Side-chain requirements of a minibinder against a Chloroflexota nucleotidyltransferase domain protein

The target was a polymerase beta nucleotidyltransferase domain-containing protein from Chloroflexota, represented by the sequence: MRRMLDRDRLRSQLSASLAAREEVDFAYLFGSFVDGDAYNDVDIGVYLRPPLPYEEVFEYEMALSTRLTLDLHMAVDAHVLNDAPMGFQQSALRGEPLLVRDEEQLTDFIEYVGYETMQFAHHAETYLQEVLG

The starting design was a 76-residue minibinder: DLEDFRDAIKEIAKEAKDEDEMIEKLIKYAEKVMEKIIEEFKKNDDDGGDPDEEIFDKMRPIKKVFLENLAEVLDD

Here is the predicted structure of the unmutated complex.
């Protein structure tokens, strides 16, 4: 068995697997895989419709992660984006889309995260300029 | 804890007849781990409130180790 897969094949396999899941409204591929650096795992973010109660999120993430890891023969770490920390939401949206069923829902989520991200990123950028400058 | 995961995953992978049985057993194992962690959190939490955020944080590194061990077993 080979540990490494072609990036295009990996992306296609993920998109197909996620498309079969009606609860997944949109999904993003992110993390070190997208950055083009060396990678041992794959991070994906999924937005669920309807959202899950918070106590069910971990079990869903484990089941989805386990299934995708078995399908791809490499670690796939699935994250539910609906109520995830802003850092994960930001990281996911910087990545590549895998599946988008409802563009208006995705647009609403991007706008929500964008408002929060712009406020936070502006403060962080100002701090780094003062420290590094 | 981490050693328990690695051993359990290897045992399930060795004993499963096919991929469908392996997936079913791994998901059941993951559910048992989740229940056990929730029980431990409840023993340590006096307020009786909703412990989801703290459990969520505790489970994240466990999930990553579980998935890494799973991928390693598949490479064998």
């Amino acid at each position: 068995m080979r540990r490494m897969l072609d990036r295009d094949r990996l992306r296609s396999q993920l998109s197909a697997s996620l498309a079969a899941r009606e609860e997944v409204d949109f999904a993003y591929l992110f993390g070190s895989f997208v950055d083009g650096d060396a990678y041992n795992d794959v991070d994906i973010g999924v937005y669920l419709r309807p959202p899950l109660p918070y106590e069910e999120v971990f079990e869903y993430e484990m089941a989805l992660s386990t299934r995708l890891t078995l399908d791809l023969h490499m670690a796939v770490d699935a994250h539910v984006l609906n109520d995830a920390p802003m850092g994960f939401q930001q990281s996911a949206l910087r990545g590549e889309p895998l599946l988008v069923r409802d563009e208006e829902q995705l647009t609403d989520f991007i706008e929500y995260v964008g408002y929060e991200t712009m406020q936070f990123a502006h403060h962080a950028e100002t701090y780094l300029q003062e420290v590094l400058g | 804890d981490l050693e328990d995961f690695r051993d359990a995953i290897k045992e399930i992978a060795k004993e499963a007849k096919d991929e469908d049985e392996m997936i079913e057993k791994l998901i059941k194992y993951a559910e048992k781990v989740m229940e056990k962690i929730i029980e431990e959190f409840k023993k340590n939490d006096d307020d009786g409130g909703d412990p989801d955020e703290e459990i969520f944080d505790k489970m994240r590194p466990i999930k990553k180790v579980f998935l890494e061990n799973l991928a390693e077993v598949l490479d064998d």

The site centred on the target's helical stretch from Tyr54 to Asp71, where hydrophobic Phe58, Met62 and Leu70 lay among polar and charged residues, and extended to Asp77 and Phe88. The binder met it with helices 2 and 3. All structures were predicted, and effects on binding were computed from them rather than measured. Each mutant was made from and compared with the best design so far, termed the reference.

With M34G, the binder's predicted grip tightened greatly. Met34 of helix 2 had rested against target Phe58 and Glu59, which glycine only grazed. Binder Ile27, Glu31 and Val33 now reached target Arg67, Ala63 and Met62, respectively, suggesting that the methionine had kept the helix from settling. This mutant became the reference.

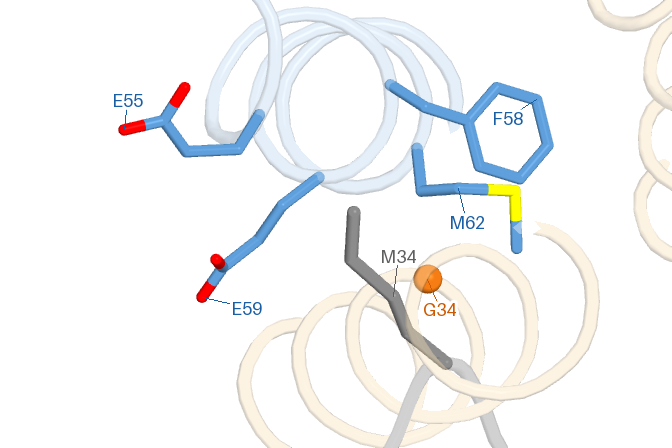
M34G is shown near target Phe58, Glu59 and Met62, with the old side chain gray, the new residue orange and the target blue. The close-ups each come from a single predicted structure, whose polar contacts are dashed; the description keeps to bonds found in a majority of the models.

The F66Y mutant was predicted to bind neither more strongly nor more weakly, and was not kept. The ring, on helix 3, still lay against target Met62, and its new hydroxyl formed a hydrogen bond with target Thr66. Lost contact between binder Leu70 and target Leu70 may have offset that gain.

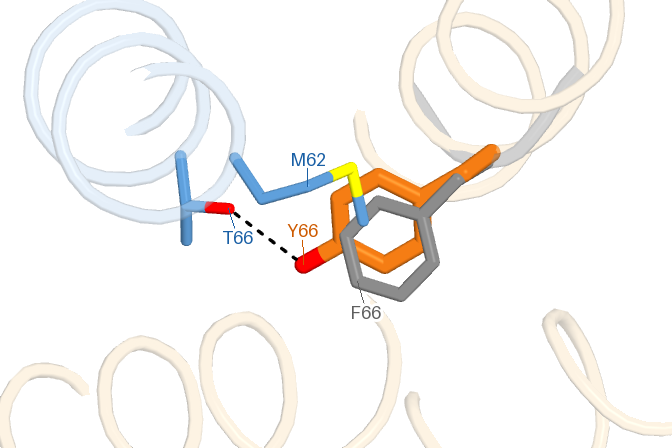
F66Y is shown with target Met62 and Thr66.

In the presence of I27V, modelled binding was greatly diminished. Valine, one carbon smaller, retained target Ala63 but no longer reached Arg67. Its helix 2 neighbours Leu26, Glu31 and Val33 also lost contacts, so the longer side chain probably helped seat the helix in this background.

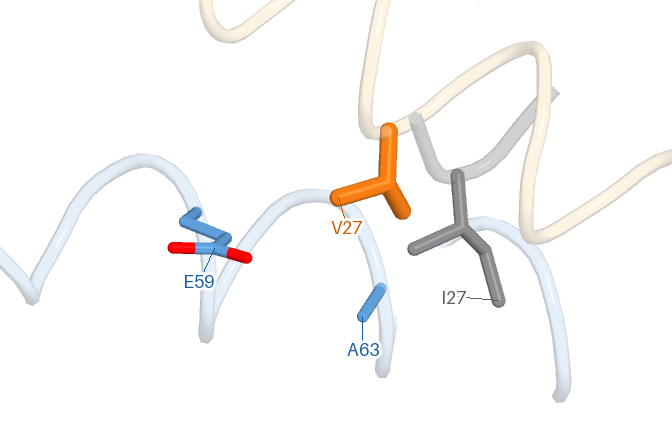
I27V is shown with target Glu59 and Ala63, the old binder overlaid on the new pose.

The computed effect of E31A was to weaken binding severely. Alanine relieved helix 2 of a negative charge beside target Glu59, but gave up contact with target Ala63, while binder Val33 parted from target Met62. The lost packing apparently outweighed any relief from repulsion.

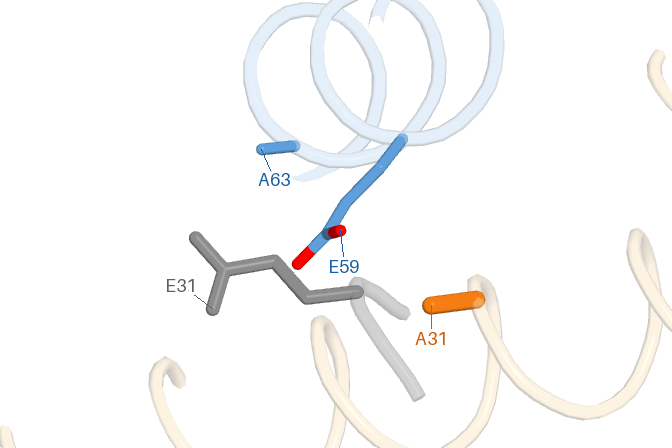
E31A is shown with target Glu59 and Ala63.

When L26G, A30M, E31V and M59L were combined, the predicted grip loosened sharply. On helix 2, Gly26 lost target Leu70, Met30 kept target Met62 but lost Thr66, and Val31 kept target Glu59 but lost Ala63. On helix 3, Leu59 still met target Phe58. Sparser helix 2 packing was a plausible cause, although no single mutation could be blamed.

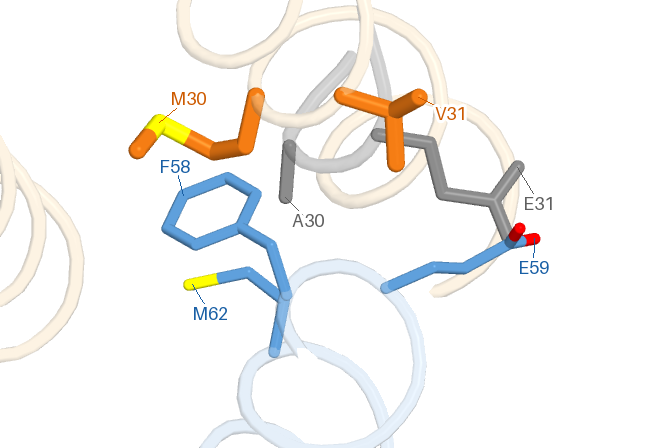
E31V and A30M are shown with target Phe58, Glu59 and Met62, the old binder overlaid on the new pose.

A mutant carrying P51F, D52Y, I55L and F66G was predicted to be a far weaker binder. In the reference, the first three of these helix 3 positions had brushed target Tyr54, and binder Phe66 had covered target Met62. The mutant could not be placed reliably on the target, leaving its contacts and each mutation's role unresolved.

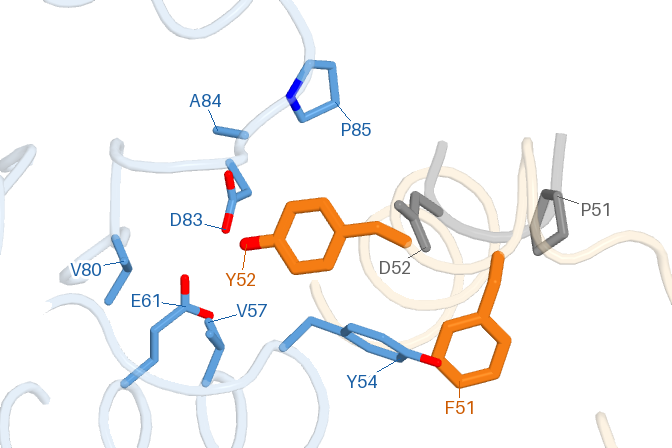
D52Y and P51F are shown with target residues including Tyr54, Val57 and Pro85.

With F66M, binding appeared diminished in the model. Methionine still touched target Met62, but the binder shifted. Its Ile23 and Leu26 yielded target Leu70 to its Glu19 and Met22, and Glu19 approached the like-charged target Asp71. A rigid ring may have fixed the binder's orientation better than a flexible chain.

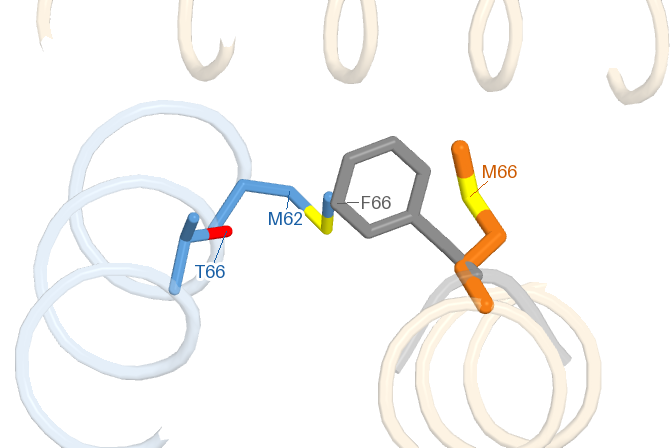
F66M is shown with target Met62 and Thr66.

The expected effect of E31R was to weaken binding. Arginine turned the repulsion with target Glu59 into a salt bridge, and binder Asp20 paired with target Arg67. However, the binder moved, and its Leu26, Ile27 and Val33 lost their respective contacts with target Leu70, Arg67 and Met62. Complementary charge seemingly could not repay that loss.

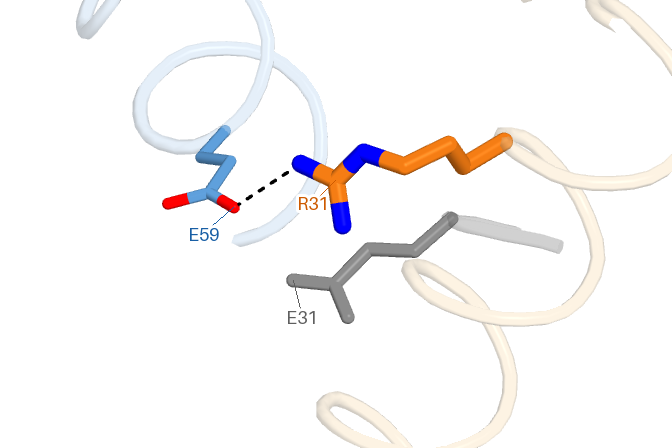
E31R is shown with target Glu59, the old binder overlaid on the new pose.

The modelled grip of the I23L mutant loosened. Leucine at this helix 2 position lay against target Arg67 and Leu70, just as isoleucine had, so the contacts did not explain the decline.

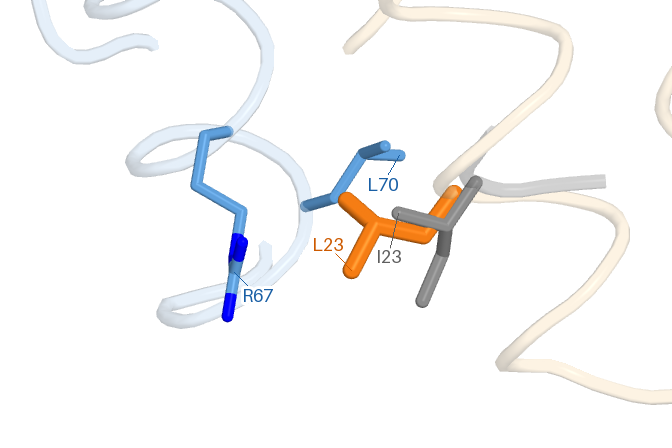
I23L is shown with target Arg67 and Leu70.

Built from the same reference, the E31Y mutant was predicted to be the weaker binder. Tyrosine leaned on target Phe58 and Glu59 and formed a hydrogen bond with the latter's backbone, but no longer met Ala63. Binder Leu26, Ile27 and Val33 lost the same contacts as with arginine, again suggesting a local gain paid for along the helix.

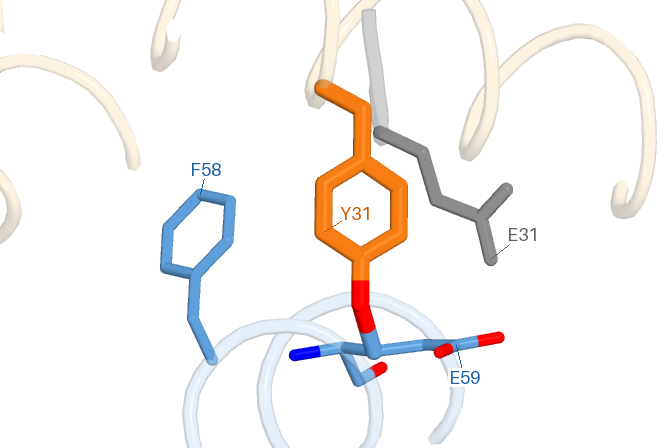
E31Y is shown with target Phe58 and Glu59, the old binder overlaid on the new pose.

In the presence of E31V alone, computed binding was diminished. Valine touched target Glu59 but not Ala63, and binder Val33 and Ile37 came away from target Met62 and Phe58. Each replacement of binder Glu31 had thus cost both the Ala63 contact and the packing of Val33, which might explain why glutamate was preferred here despite its charge.

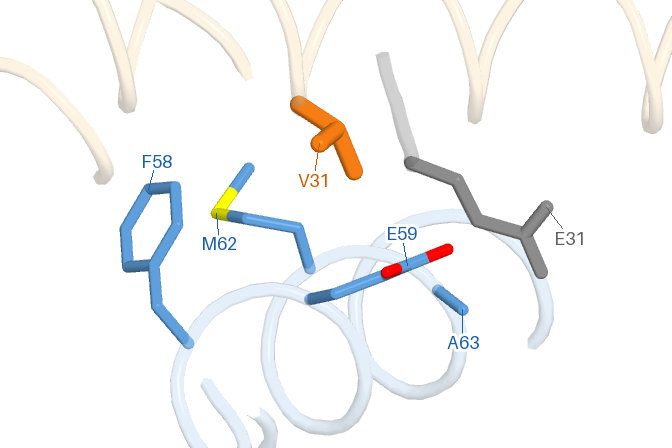
E31V is shown with target Phe58, Glu59, Met62 and Ala63.

What K63N did to predicted binding was to weaken it greatly. Lys63 of helix 3 had lain across target Phe58 and Met62, formed salt bridges with target Glu61 and Asp77, and donated a hydrogen bond to the backbone of target Ala78. With asparagine, no dependable binding arrangement emerged. A short, neutral side chain presumably could not replace both the hydrocarbon stem and the charged tip.

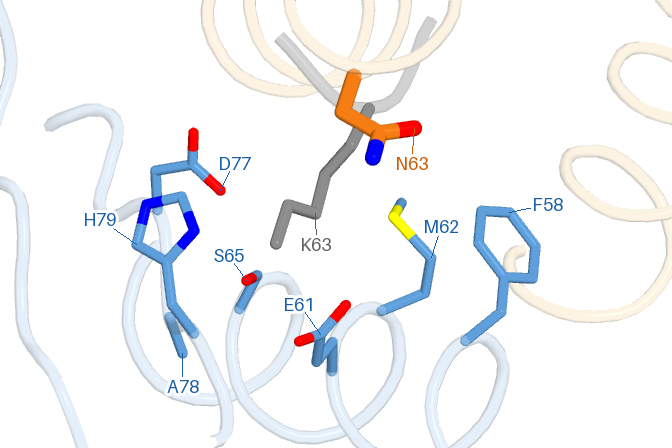
K63N is shown with target residues including Phe58, Glu61, Met62, Asp77 and Ala78.

With K42L, R60T, L70A and L74I together, the computed grip slackened. On helix 2, Leu42 lost a glancing contact with target Glu55. On helix 3, Thr60 lost target Phe88, Ala70 left target Thr66 and only skimmed Thr69 and Leu70, and Ile74 kept target Leu70 while exchanging Thr69 for His73. The smaller side chains at 60 and 70 were likely contributors, but neither was tested alone.

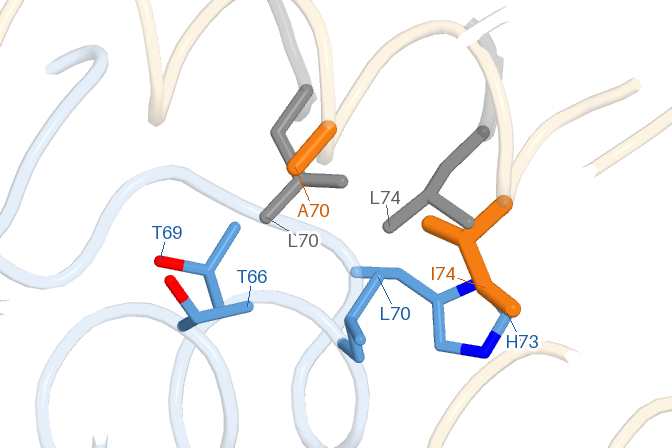
L74I and L70A are shown with target Thr66, Thr69, Leu70 and His73.

The I23H mutant was predicted to be the stronger binder and became the reference. Histidine kept target Leu70 but lost Arg67, while binder Ile27 gained target Leu70 and binder Phe56 left target Pro85. Helix 2 may have fitted better around the target leucine, although these exchanges did not clearly account for the gain.

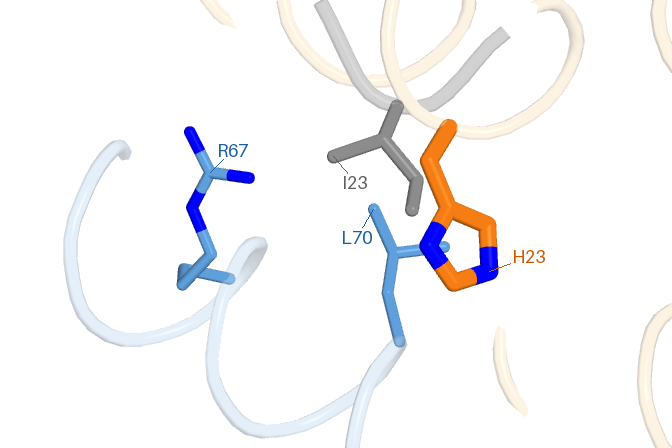
I23H is shown with target Arg67 and Leu70.

In the presence of E19K, I27V, E31V and F66Y, modelled binding was enhanced, and all four were carried into a new reference. Binder Glu19 had only grazed target His73, whereas lysine lay against target Leu70 and formed a salt bridge with Asp71. Binder Val27 traded target Arg67 and Leu70 for Ala63 and Thr66. Binder Val31 met target Glu59 and Met62, where the glutamate had by then lacked any stable contact, and binder Tyr66 kept target Met62 while adding its hydrogen bond to Thr66. Binder Asp20 also paired with target Arg67, and binder His23 formed a hydrogen bond with the backbone of target Ala63. Individually, in the earlier background, the two valines had been unfavourable and the tyrosine neutral. Their value therefore probably depended on their neighbours, and no one mutation could be credited.

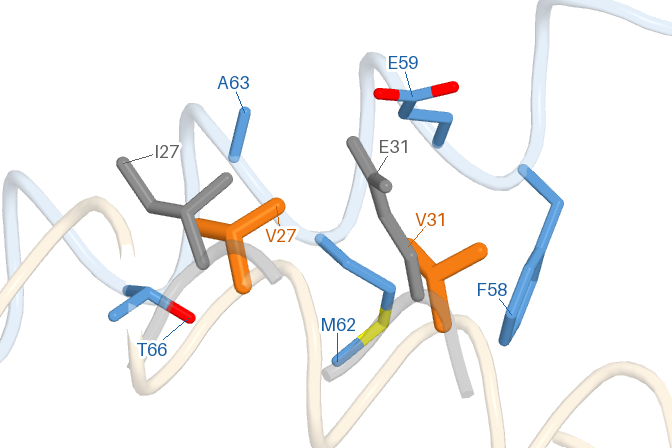
I27V and E31V are shown with target Phe58, Glu59, Met62, Ala63 and Thr66, the old binder overlaid on the new pose.

The computed effect of E39A was to leave binding essentially as it was, and the reference stood. Neither side chain at this helix 2 position engaged the target consistently, and a new salt bridge between binder Lys64 and target Asp43 brought no evident benefit.

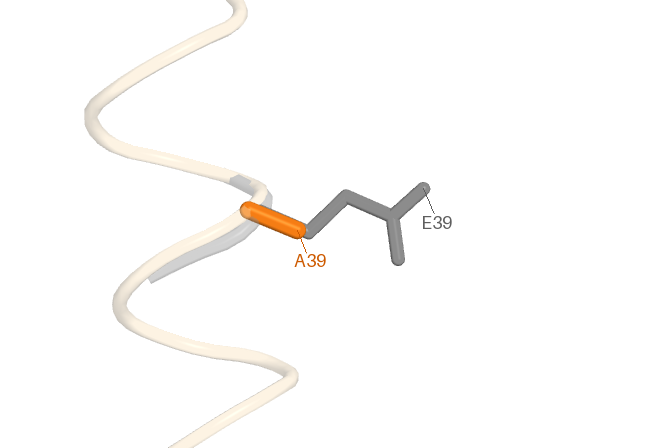
E39A is shown with no target residue near enough to be drawn.

The predicted grip of the D20L mutant loosened sharply. Asp20 of helix 2 had formed a salt bridge with target Arg67, whereas leucine found no lasting partner, and binder Leu74 also left target His73. Binder Lys63 regained its hydrogen bond to the backbone of target Ala78, but the lost charge pair apparently mattered more.

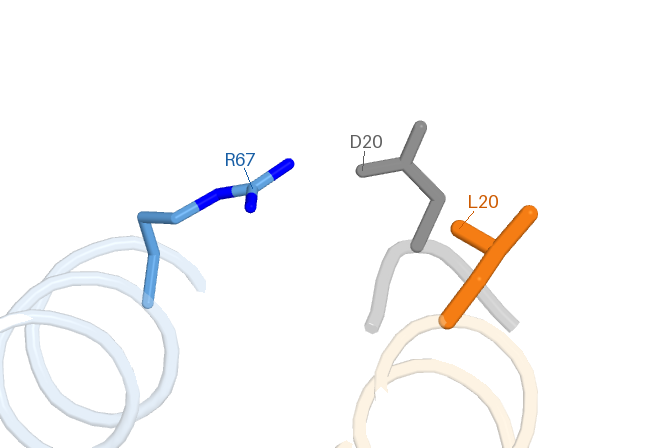
D20L is shown with target Arg67.

The D52E mutant was expected to bind about as well as the reference, and was not retained. The longer acid on helix 3 still rested on target Tyr54 but lost the hydrogen bond to it, suggesting that this bond contributed little.

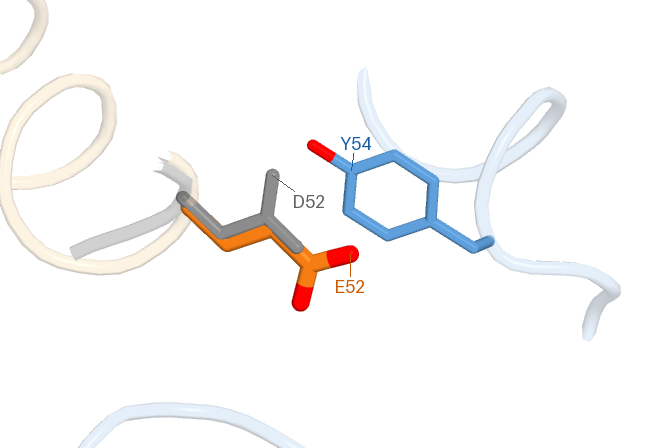
D52E is shown with target Tyr54.

With Y66M, binding appeared greatly diminished in the model. Methionine kept target Met62 but lost the hydrogen bond to Thr66. On helix 2, Val27, Ala30 and Val31 gained contacts, yet Lys19 and Asp20 lost their salt bridges with target Asp71 and Arg67. As with F66M, removing the ring altered distant contacts, supporting the inference that it helped orient the binder.

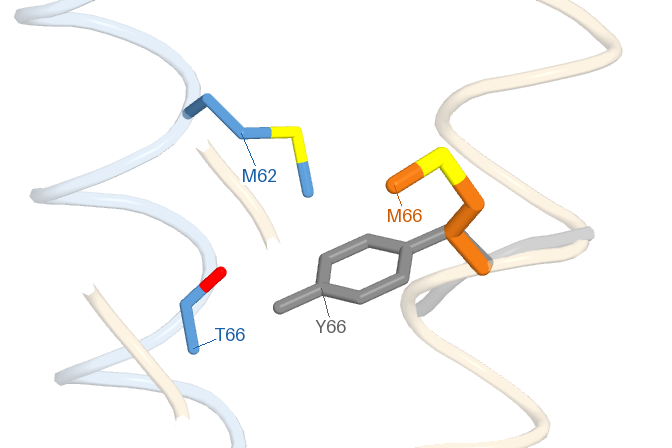
Y66M is shown with target Met62 and Thr66.

The best design overall carried E19K, I23H, I27V, E31V, M34G and F66Y. Its interface was modelled with confidence, and it was predicted to bind far better than the starting design. Its sequence was: DLEDFRDAIKEIAKEAKDKDEMHEKLVKYAVKVGEKIIEEFKKNDDDGGDPDEEIFDKMRPIKKVYLENLAEVLDD

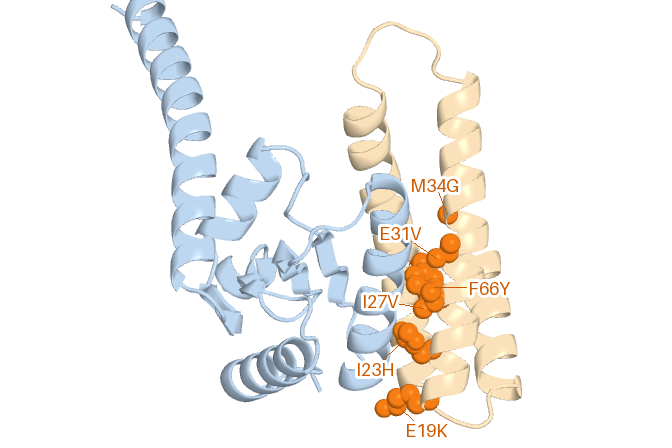
The final complex is shown with the target pale blue, the binder pale orange and the side chains that differ from the start as orange spheres.

On binder helix 3, the predictions favoured a long, positively charged Lys63, crossing target Phe58 and Met62 to reach Glu61 and Asp77, and an aromatic ring at position 66 against target Met62. Binder Arg60 and the leucines at 67, 70 and 74 extended this face, although their individual contributions were not isolated. On helix 2, the predictions favoured glycine over methionine at 34, histidine at 23, and an acidic Asp20 opposite target Arg67. Binder Lys19, facing target Asp71, and the valines at 27 and 31 were favoured only as part of a combination, with Ile27 and Glu31 preferred in the earlier background. The changes to avoid, according to the models, were replacing Lys63 with a short neutral residue, removing the ring at 66, placing leucine at 20 or 23, and gaining a local polar contact at the expense of packing along helix 2.